Target, an HTH domain-containing protein from the Terrabacteria group: MYDKLCVSERRTKMLEFLGYRRETTRYELAAEFHVSISTIHRDIVYLSSIAPVYTKSGNSGGVFVSPDFRSYKTYLDDIEENYLYSLKGKIADDDWKIVEGIIRKFTRNRNVDR

Starting antibody Fv, numbered sequentially along each chain: VH: QVQLQESGGGLVNLGGSMTLSCVASGFEDDIGLESWVRQTPEKTLELVAAILGGADDTYYPDTLKGRVTISRDNAKKTLYLQMSSLNFEDTALYYCARVEYTPDLRFYWGQGTTVTVSS VL: DIELTQSPPSLPVSLGDQVSISCRSSQSLNDEYGNINFHWYLQKPGQSPKLVIYKAFNRASGVPDRFSGSGSGTDFTLKISRVAAEDLGLYFCSQIVGLAFTFGSGTKLEIK

Structure prediction before any mutation:
Amino acid sequence: MYDKLCVSERRTKMLEFLGYRRETTRYELAAEFHVSISTIHRDIVYLSSIAPVYTKSGNSGGVFVSPDFRSYKTYLDDIEENYLYSLKGKIADDDWKIVEGIIRKFTRNRNVDR
Amino acid sequence: QVQLQESGGGLVNLGGSMTLSCVASGFEDDIGLESWVRQTPEKTLELVAAILGGADDTYYPDTLKGRVTISRDNAKKTLYLQMSSLNFEDTALYYCARVEYTPDLRFYWGQGTTVTVSS
Amino acid sequence: DIELTQSPPSLPVSLGDQVSISCRSSQSLNDEYGNINFHWYLQKPGQSPKLVIYKAFNRASGVPDRFSGSGSGTDFTLKISRVAAEDLGLYFCSQIVGLAFTFGSGTKLEIK
């Protein structure tokens, strides 16, 4: 057992927190994660470089994510993936393009040929 | 509206030192990445130093480490660059720049201050 | 360190031409959440650089829709569909990793 989260674990959990809360303040983040404001600033700059995490101007220092952002990655299992692929040729081509997009978004290995 | 104004450029002697200043106005005390970027006479852009607002973490390219220092006076809203052991390759137009992490991702550049190293 | 290889270094054009500028990164840029810290700047003579495209795909405020950005991984492209006189100048690609900025060597867009 370690006494504190490492930087990457904290940042992953912070992104999950932002995905759930949608908008918060730097002060709420510091309280939630038990770190200094300076640490929160470092985390936000990192998260902004990889995800649609933004800041608002102002004394409260708002932090928010884009409306359609989802922080978690839940992947399709083999049964779900195989079922969705089985729809190819059974549904309209425009509908298949949507389903194919879903498969690519939620598959660990999105470059796998079929 | 954010404005950045550099000063402190001019003619300096080979092997000498310089200090550049950048006064920022029109921004609030929020998260930003501030930097000095120089443009050589050949028009290439090179990062000289960066500092993370609020956390004071700094970055220097390996070729400049040991002779460059970036610092910020928050009360004066002023970013500083100190360089020593100047050589002819340090002749450039020095910009201060700031990135704010708004949805439209705002980048701000000053007008630059020219440093010329001569013998 | 990430290096950006920009081409061509000079691009002579006629007004109305469609042009493309390429920038290749030495390492694949992080796009886990579709948010790539890669940008394009235009520097007109006597001016500081100004943002044209941010995060690979997004036009900066006031940038006409004839500008578009594309790419992923290591390969990025800026396209201008109909070059206007106001588009002439020096273009740079850029990326940020942590606190470090990296710039391409520049592409001068100029009249033939």
């Amino acid at each position: 057992m370690y006494d504190k989260l490492c930087v990457s674990e904290r940042r992953t959990k912070m992104l999950e927190f932002l995905g759930y809360r949608r908008e918060t303040t730097r002060y709420e983040l510091a309280a939630e994660f038990h770190v200094s404001i300076s640490t929160i600033h470092r985390d936000i700059v990192y998260l902004s470089s990889i995800a649609p995490v933004y800041t608002k101007s102002g004394n409260s220092g708002g932090v928010f994510v884009s409306p359609d952002f989802r922080s978690y990655k839940t992947y399709l299992d083999d049964i779900e993936e195989n079922y969705l692929y089985s729809l190819k040729g059974k549904i309209a081509d425009d509908d298949w393009k949507i389903v194919e997009g879903i498969i690519r978004k939620f598959t660990r290995n999105r470059n796998v040929d079929r | 509206q954010v404005q950045l104004q550099e000063s402190g450029g001019g003619l300096v002697n080979l092997g000498g030192s310089m200090t550049l200043s950048c006064v920022a106005s029109g921004f609030e005390d929020d998260i930003g990445l501030e930097s000095w970027v120089r443009q050589t006479p050949e028009k290439t852009l090179e990062l000289v130093a960066a500092i993370l607002g609020g956390a004071d973490d700094t970055y220097y390219p390996d070729t400049l480490k040991g002779r460059v220092t970036i610092s910020r006076d928050n009360a004066k809203k002023t970013l500083y660059l100190q360089m020593s052991s100047l050589n002819f390759e340090d002749t450039a137009l020095y910009y201060c720049a700031r990135v704010e992490y708004t949805p439209d991702l705002r980048f701000y550049w000053g007008q630059g201050t020219t440093v010329t190293v001569s013998s | 360190d990430i290096e950006l290889t920009q081409s061509p270094p000079s691009l002579p054009v006629s007004l109305g031409d469609q042009v493309s500028i390429s920038c290749r990164s030495s390492q694949s840029l992080n796009d886990e959440y579709g948010n790539i810290n890669f940008h394009w700047y235009l520097q007109k003579p006597g001016q500081s650089p100004k943002l044209v495209i941010y995060k690979a795909f997004n036009r900066a405020s006031g940038v006409p829709d004839r500008f578009s950005g594309s790419g992923s991984g290591t390969d990025f492209t800026l396209k201008i569909s109909r070059v206007a006189a106001e588009d002439l100048g020096l273009y740079f690609c850029s990326q940020i990793v942590g606190l470090a900025f990296t710039f391409g060597s520049g592409t001068k867009l100029e009249i033939k």

All structures and binding outcomes here come from computation, not experiment.

## Step 1: Heavy-chain 28 and 103

Glu28 in CDR-H1 grazes target Ser57 and Gly58, while Pro103 in CDR-H3 rests on target Tyr54 and Phe64. Would the antibody bind better or worse after heavy-chain p.Glu28Thr/p.Pro103Tyr?

Prediction: Better, and both mutations carry forward. Thr28 only brushes Gly58, and Tyr103 lies against Tyr54. Aromatic packing may help, but neither mutation is isolated.

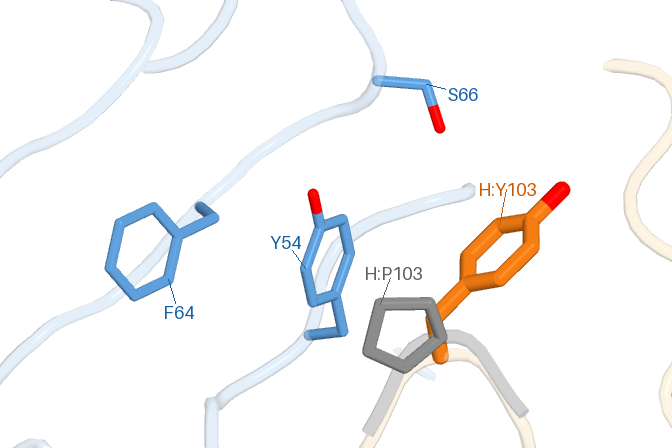
Heavy-chain p.Pro103Tyr with target Tyr54, Phe64 and Ser66; close-ups show old side chains gray, new ones orange and target residues blue. Dashes in these pictures mark polar contacts in a single prediction; the text goes by what most predictions agree on, which may be fewer bonds.

## Step 2: Heavy-chain 57 and 101

Asp57 in CDR-H2 forms a salt bridge with target Arg42. Tyr101 in CDR-H3 contacts target Val45 and hydrogen-bonds to Thr55, backbone to backbone. Does heavy-chain p.Asp57Ser/p.Tyr101Thr compromise binding?

Prediction: Yes, severely. No reliable bound structure emerges, plausibly because a charge pair and a large packing surface disappear together.

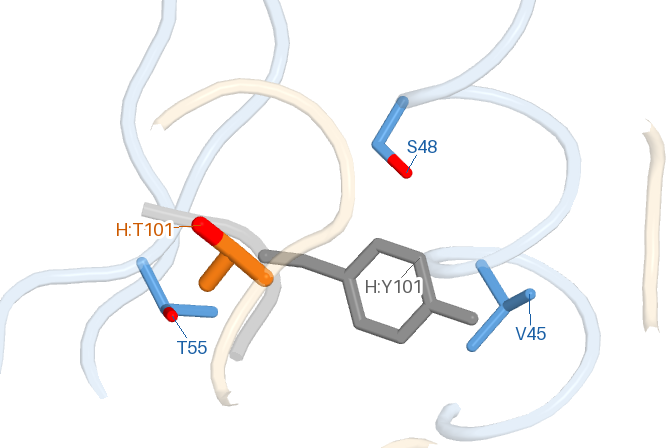
Heavy-chain p.Tyr101Thr, overlaid on the earlier pose, with target Val45, Ser48 and Thr55.

## Step 3: Heavy-chain 52 and 103

Leu52 in CDR-H2 lies against target Arg42 and Val45, and Tyr103 against target Tyr54. Would heavy-chain p.Leu52Thr/p.Tyr103Thr be worth keeping?

Prediction: No, binding declines sharply. The variant cannot be placed with confidence. Smaller, polar threonines probably cover these surfaces poorly, though either could be responsible.

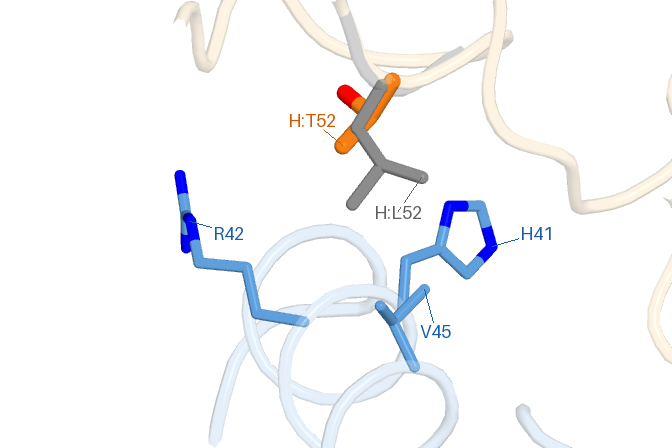
Heavy-chain p.Leu52Thr, overlaid on the earlier pose, with target His41, Arg42 and Val45.

## Step 4: Heavy-chain 55 and light-chain 30

Ala55 in CDR-H2 touches target Arg42, and Asn30 in CDR-L1 touches target Ile50. Does heavy-chain p.Ala55Glu with light-chain p.Asn30Val make a weaker binder?

Prediction: Yes, much weaker, with no dependable pose. Glutamate could complement arginine's charge but may not fit here; valine's share is unknown.

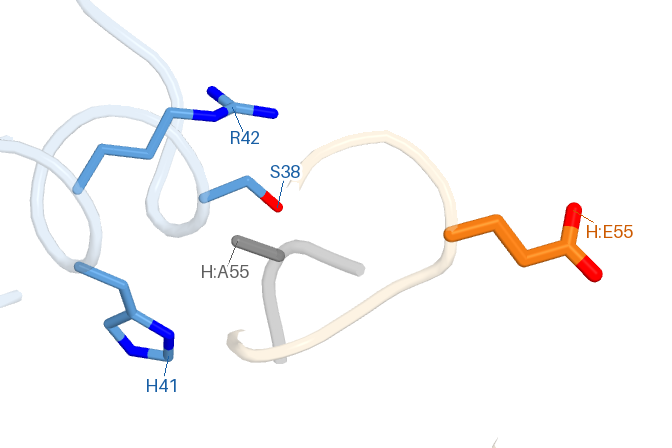
Heavy-chain p.Ala55Glu, overlaid on the earlier pose, with target Ser38, His41 and Arg42.

## Step 5: Light-chain 30 and 33

In CDR-L1, Asn30 meets target Ile50, while Tyr33 spans target Leu15, Ala51, Phe69 and Ser71. Is the effect of light-chain p.Asn30Leu/p.Tyr33Asn on affinity positive, negative or null?

Prediction: Negative. Leu30 makes no lasting contact. Asn33 hydrogen-bonds to Ile50's backbone and retains Ala51 and Phe69, but loses Leu15 and Ser71. This largely hydrophobic patch probably prefers a ring.

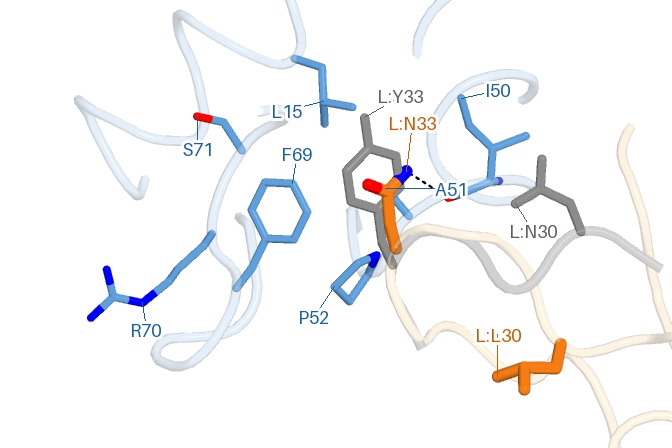
Light-chain p.Asn30Leu/p.Tyr33Asn with target Leu15, Ile50, Ala51, Pro52, Phe69, Arg70 and Ser71.

## Step 6: Heavy-chain 29

Asp29 in CDR-H1 hydrogen-bonds to target Thr55. Would binding be better or worse after heavy-chain p.Asp29Glu?

Prediction: Worse. The longer Glu29 keeps that bond, reaches target Lys56 and Ser57, and hydrogen-bonds to Ser57's backbone. These added contacts leave the decline unexplained.

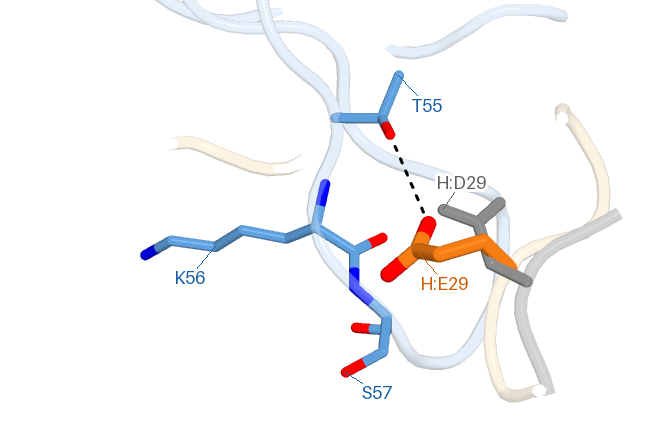
Heavy-chain p.Asp29Glu, with the old binder overlaid on the new pose, beside target Thr55, Lys56 and Ser57.

## Step 7: Light-chain 35 and 37

In CDR-L1, Asn35 hydrogen-bonds to the backbone of target Ser48 and Ala51, while Asn37 skims target Ser48 and Ser49. Does light-chain p.Asn35Gln/p.Asn37Tyr compromise binding?

Prediction: Yes, badly. No convincing complex forms. Both replacements are larger and may crowd the end of this target helix.

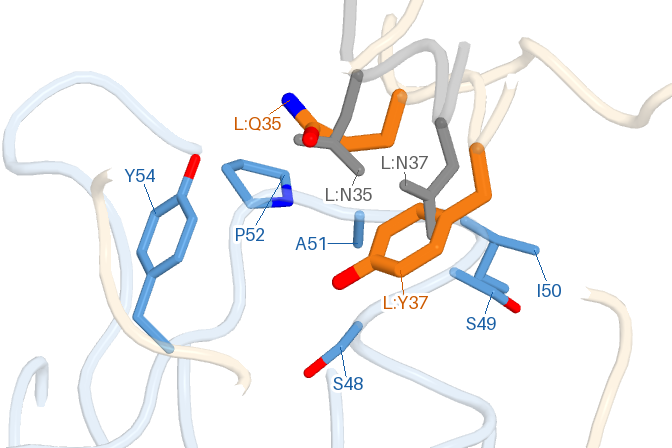
Light-chain p.Asn35Gln/p.Asn37Tyr with target Ser48, Ser49, Ile50, Ala51, Pro52 and Tyr54.

## Step 8: Heavy-chain 55 and light-chain 35

Ala55 rests on target Arg42, and Asn35 bonds to the target backbone at Ser48 and Ala51. Would heavy-chain p.Ala55Gln with light-chain p.Asn35Ile be worth adopting?

Prediction: No, binding declines. Gln55 finds no stable partner, and neighboring Gly54 loses its hydrogen bond to target Ser38. Ile35 contacts target Ile50, Ala51 and Pro52, but its side chain cannot hydrogen-bond. Either loss could matter.

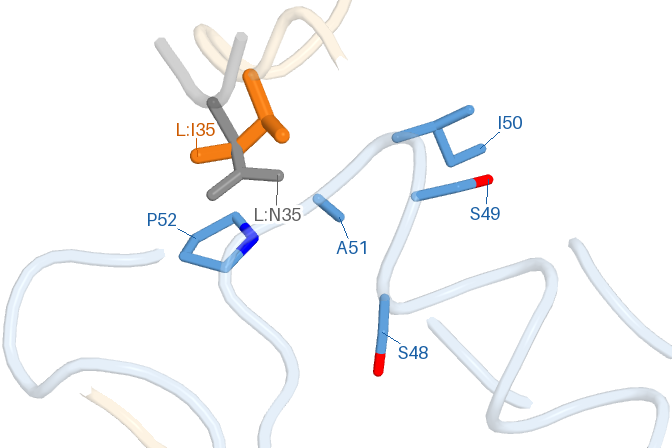
Light-chain p.Asn35Ile with target Ser48, Ser49, Ile50, Ala51 and Pro52.

## Step 9: Heavy-chain 31

Ile31 in CDR-H1 sits against target Arg26 and His41. Does heavy-chain p.Ile31Leu weaken the binder?

Prediction: No, it strengthens it and carries forward. Leu31 keeps both contacts and adds target Ile44, while heavy-chain Ala55 gains a backbone hydrogen bond to target Arg42. Leucine branches farther from the backbone, which probably fits this surface better.

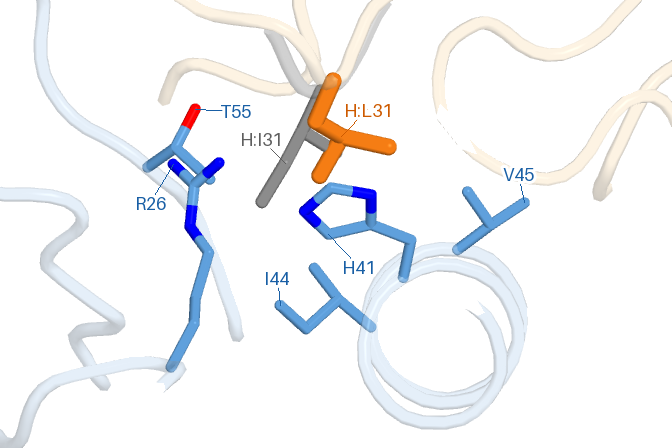
Heavy-chain p.Ile31Leu with target Arg26, His41, Ile44, Val45 and Thr55.

## Step 10: Light-chain 31 and 37

In the best design so far, CDR-L1 Asp31 touches target Ile50 and hydrogen-bonds to Ala51's backbone, while Asn37 bonds to target Ser48's backbone. Is the effect of light-chain p.Asp31Leu/p.Asn37Pro positive, negative or null?

Prediction: Roughly null, so the pair is dropped. Leu31 drifts out of contact and Pro37 just grazes target Ser49. Light-chain Tyr33 and Asn35 pick up Ile50, perhaps compensating.

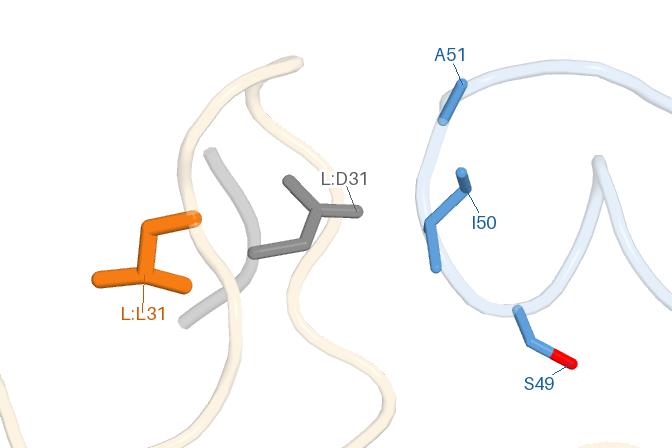
Light-chain p.Asp31Leu with target Ser49, Ile50 and Ala51.

## Step 11: Light-chain 99

Leu99 in CDR-L3 only just reaches target Val45. Would binding be better or worse after light-chain p.Leu99Trp?

Prediction: Far worse. Trp99 makes no consistent target contact, and heavy-chain Ala55 and Tyr101 lose backbone hydrogen bonds to target Arg42 and Thr55, respectively. The bulky ring may displace neighboring loops.

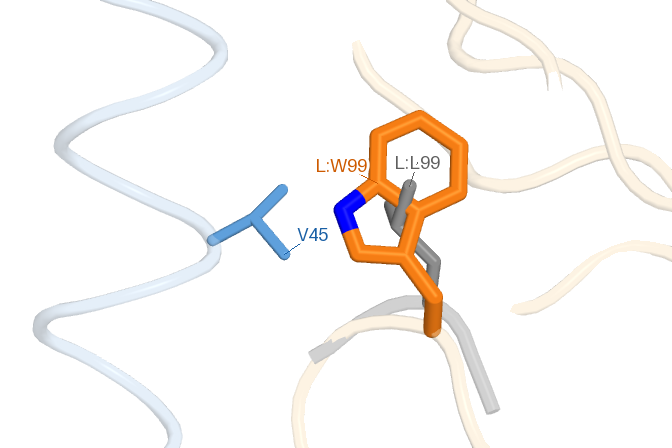
Light-chain p.Leu99Trp with target Val45.

## Step 12: Heavy-chain 57

Asp57 both packs against target Arg42 and pairs with its charge. Does heavy-chain p.Asp57Tyr compromise binding?

Prediction: Yes, greatly. Tyr57 still touches Arg42, but the salt bridge disappears, as does heavy-chain Ala55's hold on that arginine. Together with step 2, this suggests that negative charge matters here.

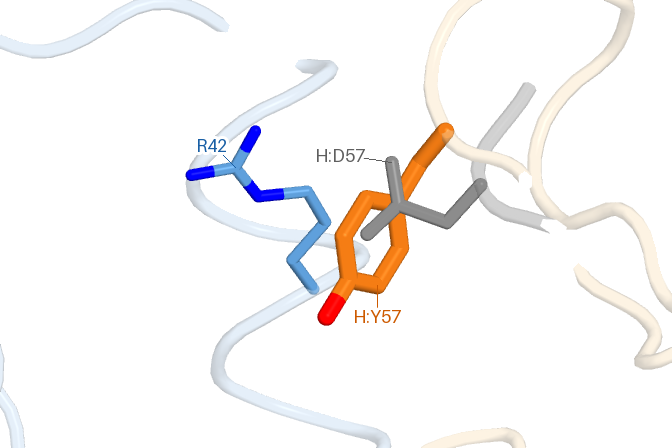
Heavy-chain p.Asp57Tyr with target Arg42.

## Step 13: Heavy-chain 54 and 106

Gly54 in CDR-H2 hydrogen-bonds through its backbone to target Ser38, and Arg106 in CDR-H3 brushes target Ser57. Would heavy-chain p.Gly54Gln/p.Arg106Gln be worth keeping?

Prediction: No, binding declines. Gln54 keeps the bond and adds target His41, but Gln106 has no steady partner and heavy-chain Leu31 leaves target Arg26. Crowding near His41 is one possible cause.

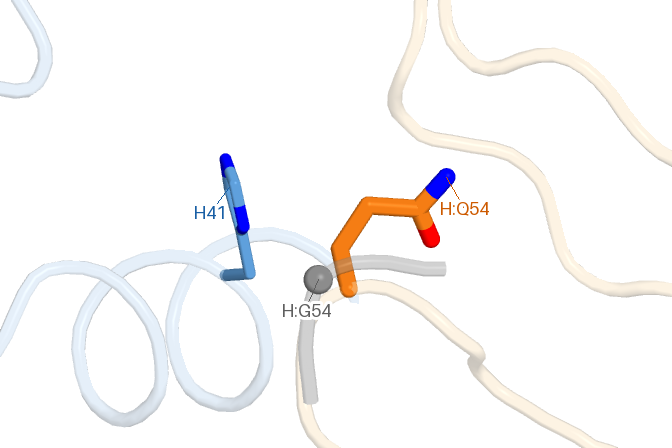
Heavy-chain p.Gly54Gln with target His41.

## Step 14: Heavy-chain 103

Tyr103 lies against target Tyr54. Does heavy-chain p.Tyr103Val make a weaker binder?

Prediction: No, binding is about the same, and tyrosine stays. Val103 also contacts Tyr54, so a ring seems unnecessary. Since valine resembles threonine in size, step 3's decline more likely reflects polarity here or the loss of Leu52.

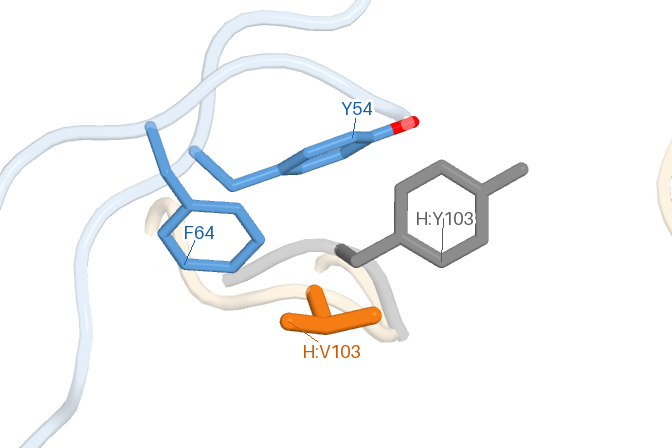
Heavy-chain p.Tyr103Val with target Tyr54 and Phe64.

## Step 15: Light-chain 31 and 97

Asp31 contacts target Ile50 and Ala51's backbone, while Val97 in CDR-L3 skims target Ser49. Is the effect of light-chain p.Asp31His/p.Val97Phe positive, negative or null?

Prediction: Positive, and both carry forward. His31 keeps Ile50 but gives up the backbone hydrogen bond. Phe97 spreads across target Tyr46, Ser49 and Ile50. That broader hydrophobic contact may explain the gain, although histidine could contribute.

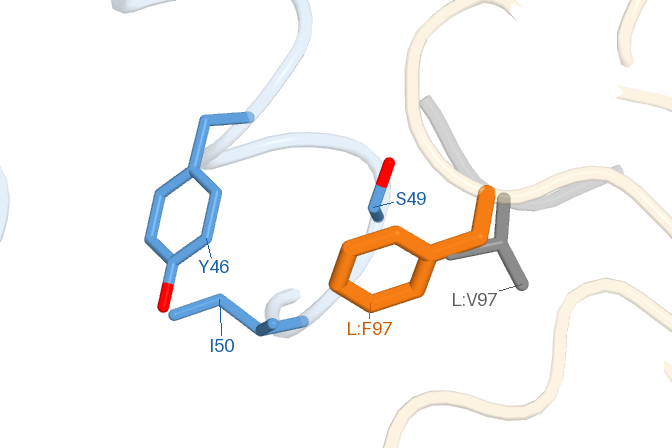
Light-chain p.Val97Phe with target Tyr46, Ser49 and Ile50.

## Step 16: Light-chain 35 and 97

Asn35 now hydrogen-bonds to the backbone of target Ser48 and Ser49, and Phe97 covers target Tyr46, Ser49 and Ile50. Would binding be better or worse after light-chain p.Asn35Lys/p.Phe97Met?

Prediction: Worse. Lys35 keeps only the Ser48 hydrogen bond, and Met97 merely grazes Ser49. Lost bonding and lost packing may both count.

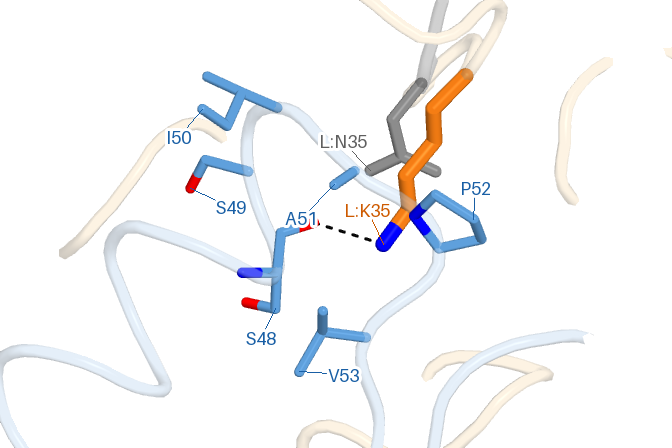
Light-chain p.Asn35Lys with target Ser48, Ser49, Ile50, Ala51, Pro52 and Val53.

## What this target wants

The best design comes from step 15, combining heavy-chain p.Glu28Thr/p.Ile31Leu/p.Pro103Tyr with light-chain p.Asp31His/p.Val97Phe. It is predicted to bind far better than the starting antibody, with a confidently modelled interface.

Final sequence: VH: QVQLQESGGGLVNLGGSMTLSCVASGFTDDLGLESWVRQTPEKTLELVAAILGGADDTYYPDTLKGRVTISRDNAKKTLYLQMSSLNFEDTALYYCARVEYTYDLRFYWGQGTTVTVSS VL: DIELTQSPPSLPVSLGDQVSISCRSSQSLNHEYGNINFHWYLQKPGQSPKLVIYKAFNRASGVPDRFSGSGSGTDFTLKISRVAAEDLGLYFCSQIFGLAFTFGSGTKLEIK

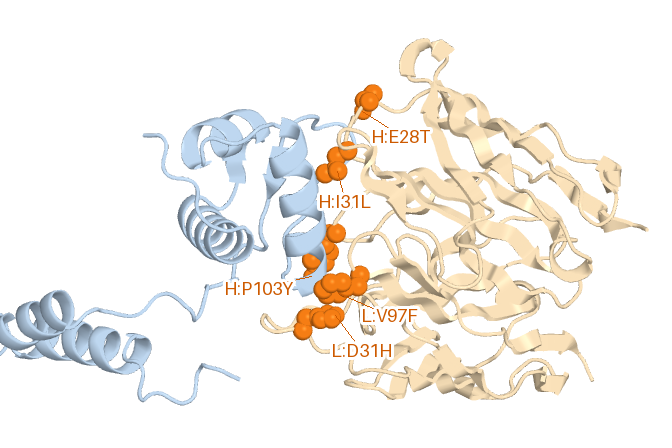
The final complex, with the target pale blue, the binder pale orange and side chains that differ from the start as orange spheres.

On the heavy chain, the predictions favor leucine at 31 against target Arg26, His41 and Ile44, and negatively charged Asp57 opposite target Arg42. Aspartate is preferred to glutamate at 29, where it finally pairs with target Arg26. Position 103 accepts tyrosine or valine against target Tyr54. Paired mutations suggest, less firmly, keeping Leu52 and Tyr101 on target Val45, and small residues at 54 and 55.

On the light chain, the predictions favor aromatic rings at 33, against target Leu15 and Phe69, and at 97, against target Tyr46 and Ile50. Short, polar Asn35 appears suited to the target backbone around Ser48. All three preferences rest on paired mutations.

The predictions argue against removing the charge at heavy-chain 57, placing tryptophan at light-chain 99, or assuming that a longer side chain with more contacts will bind better.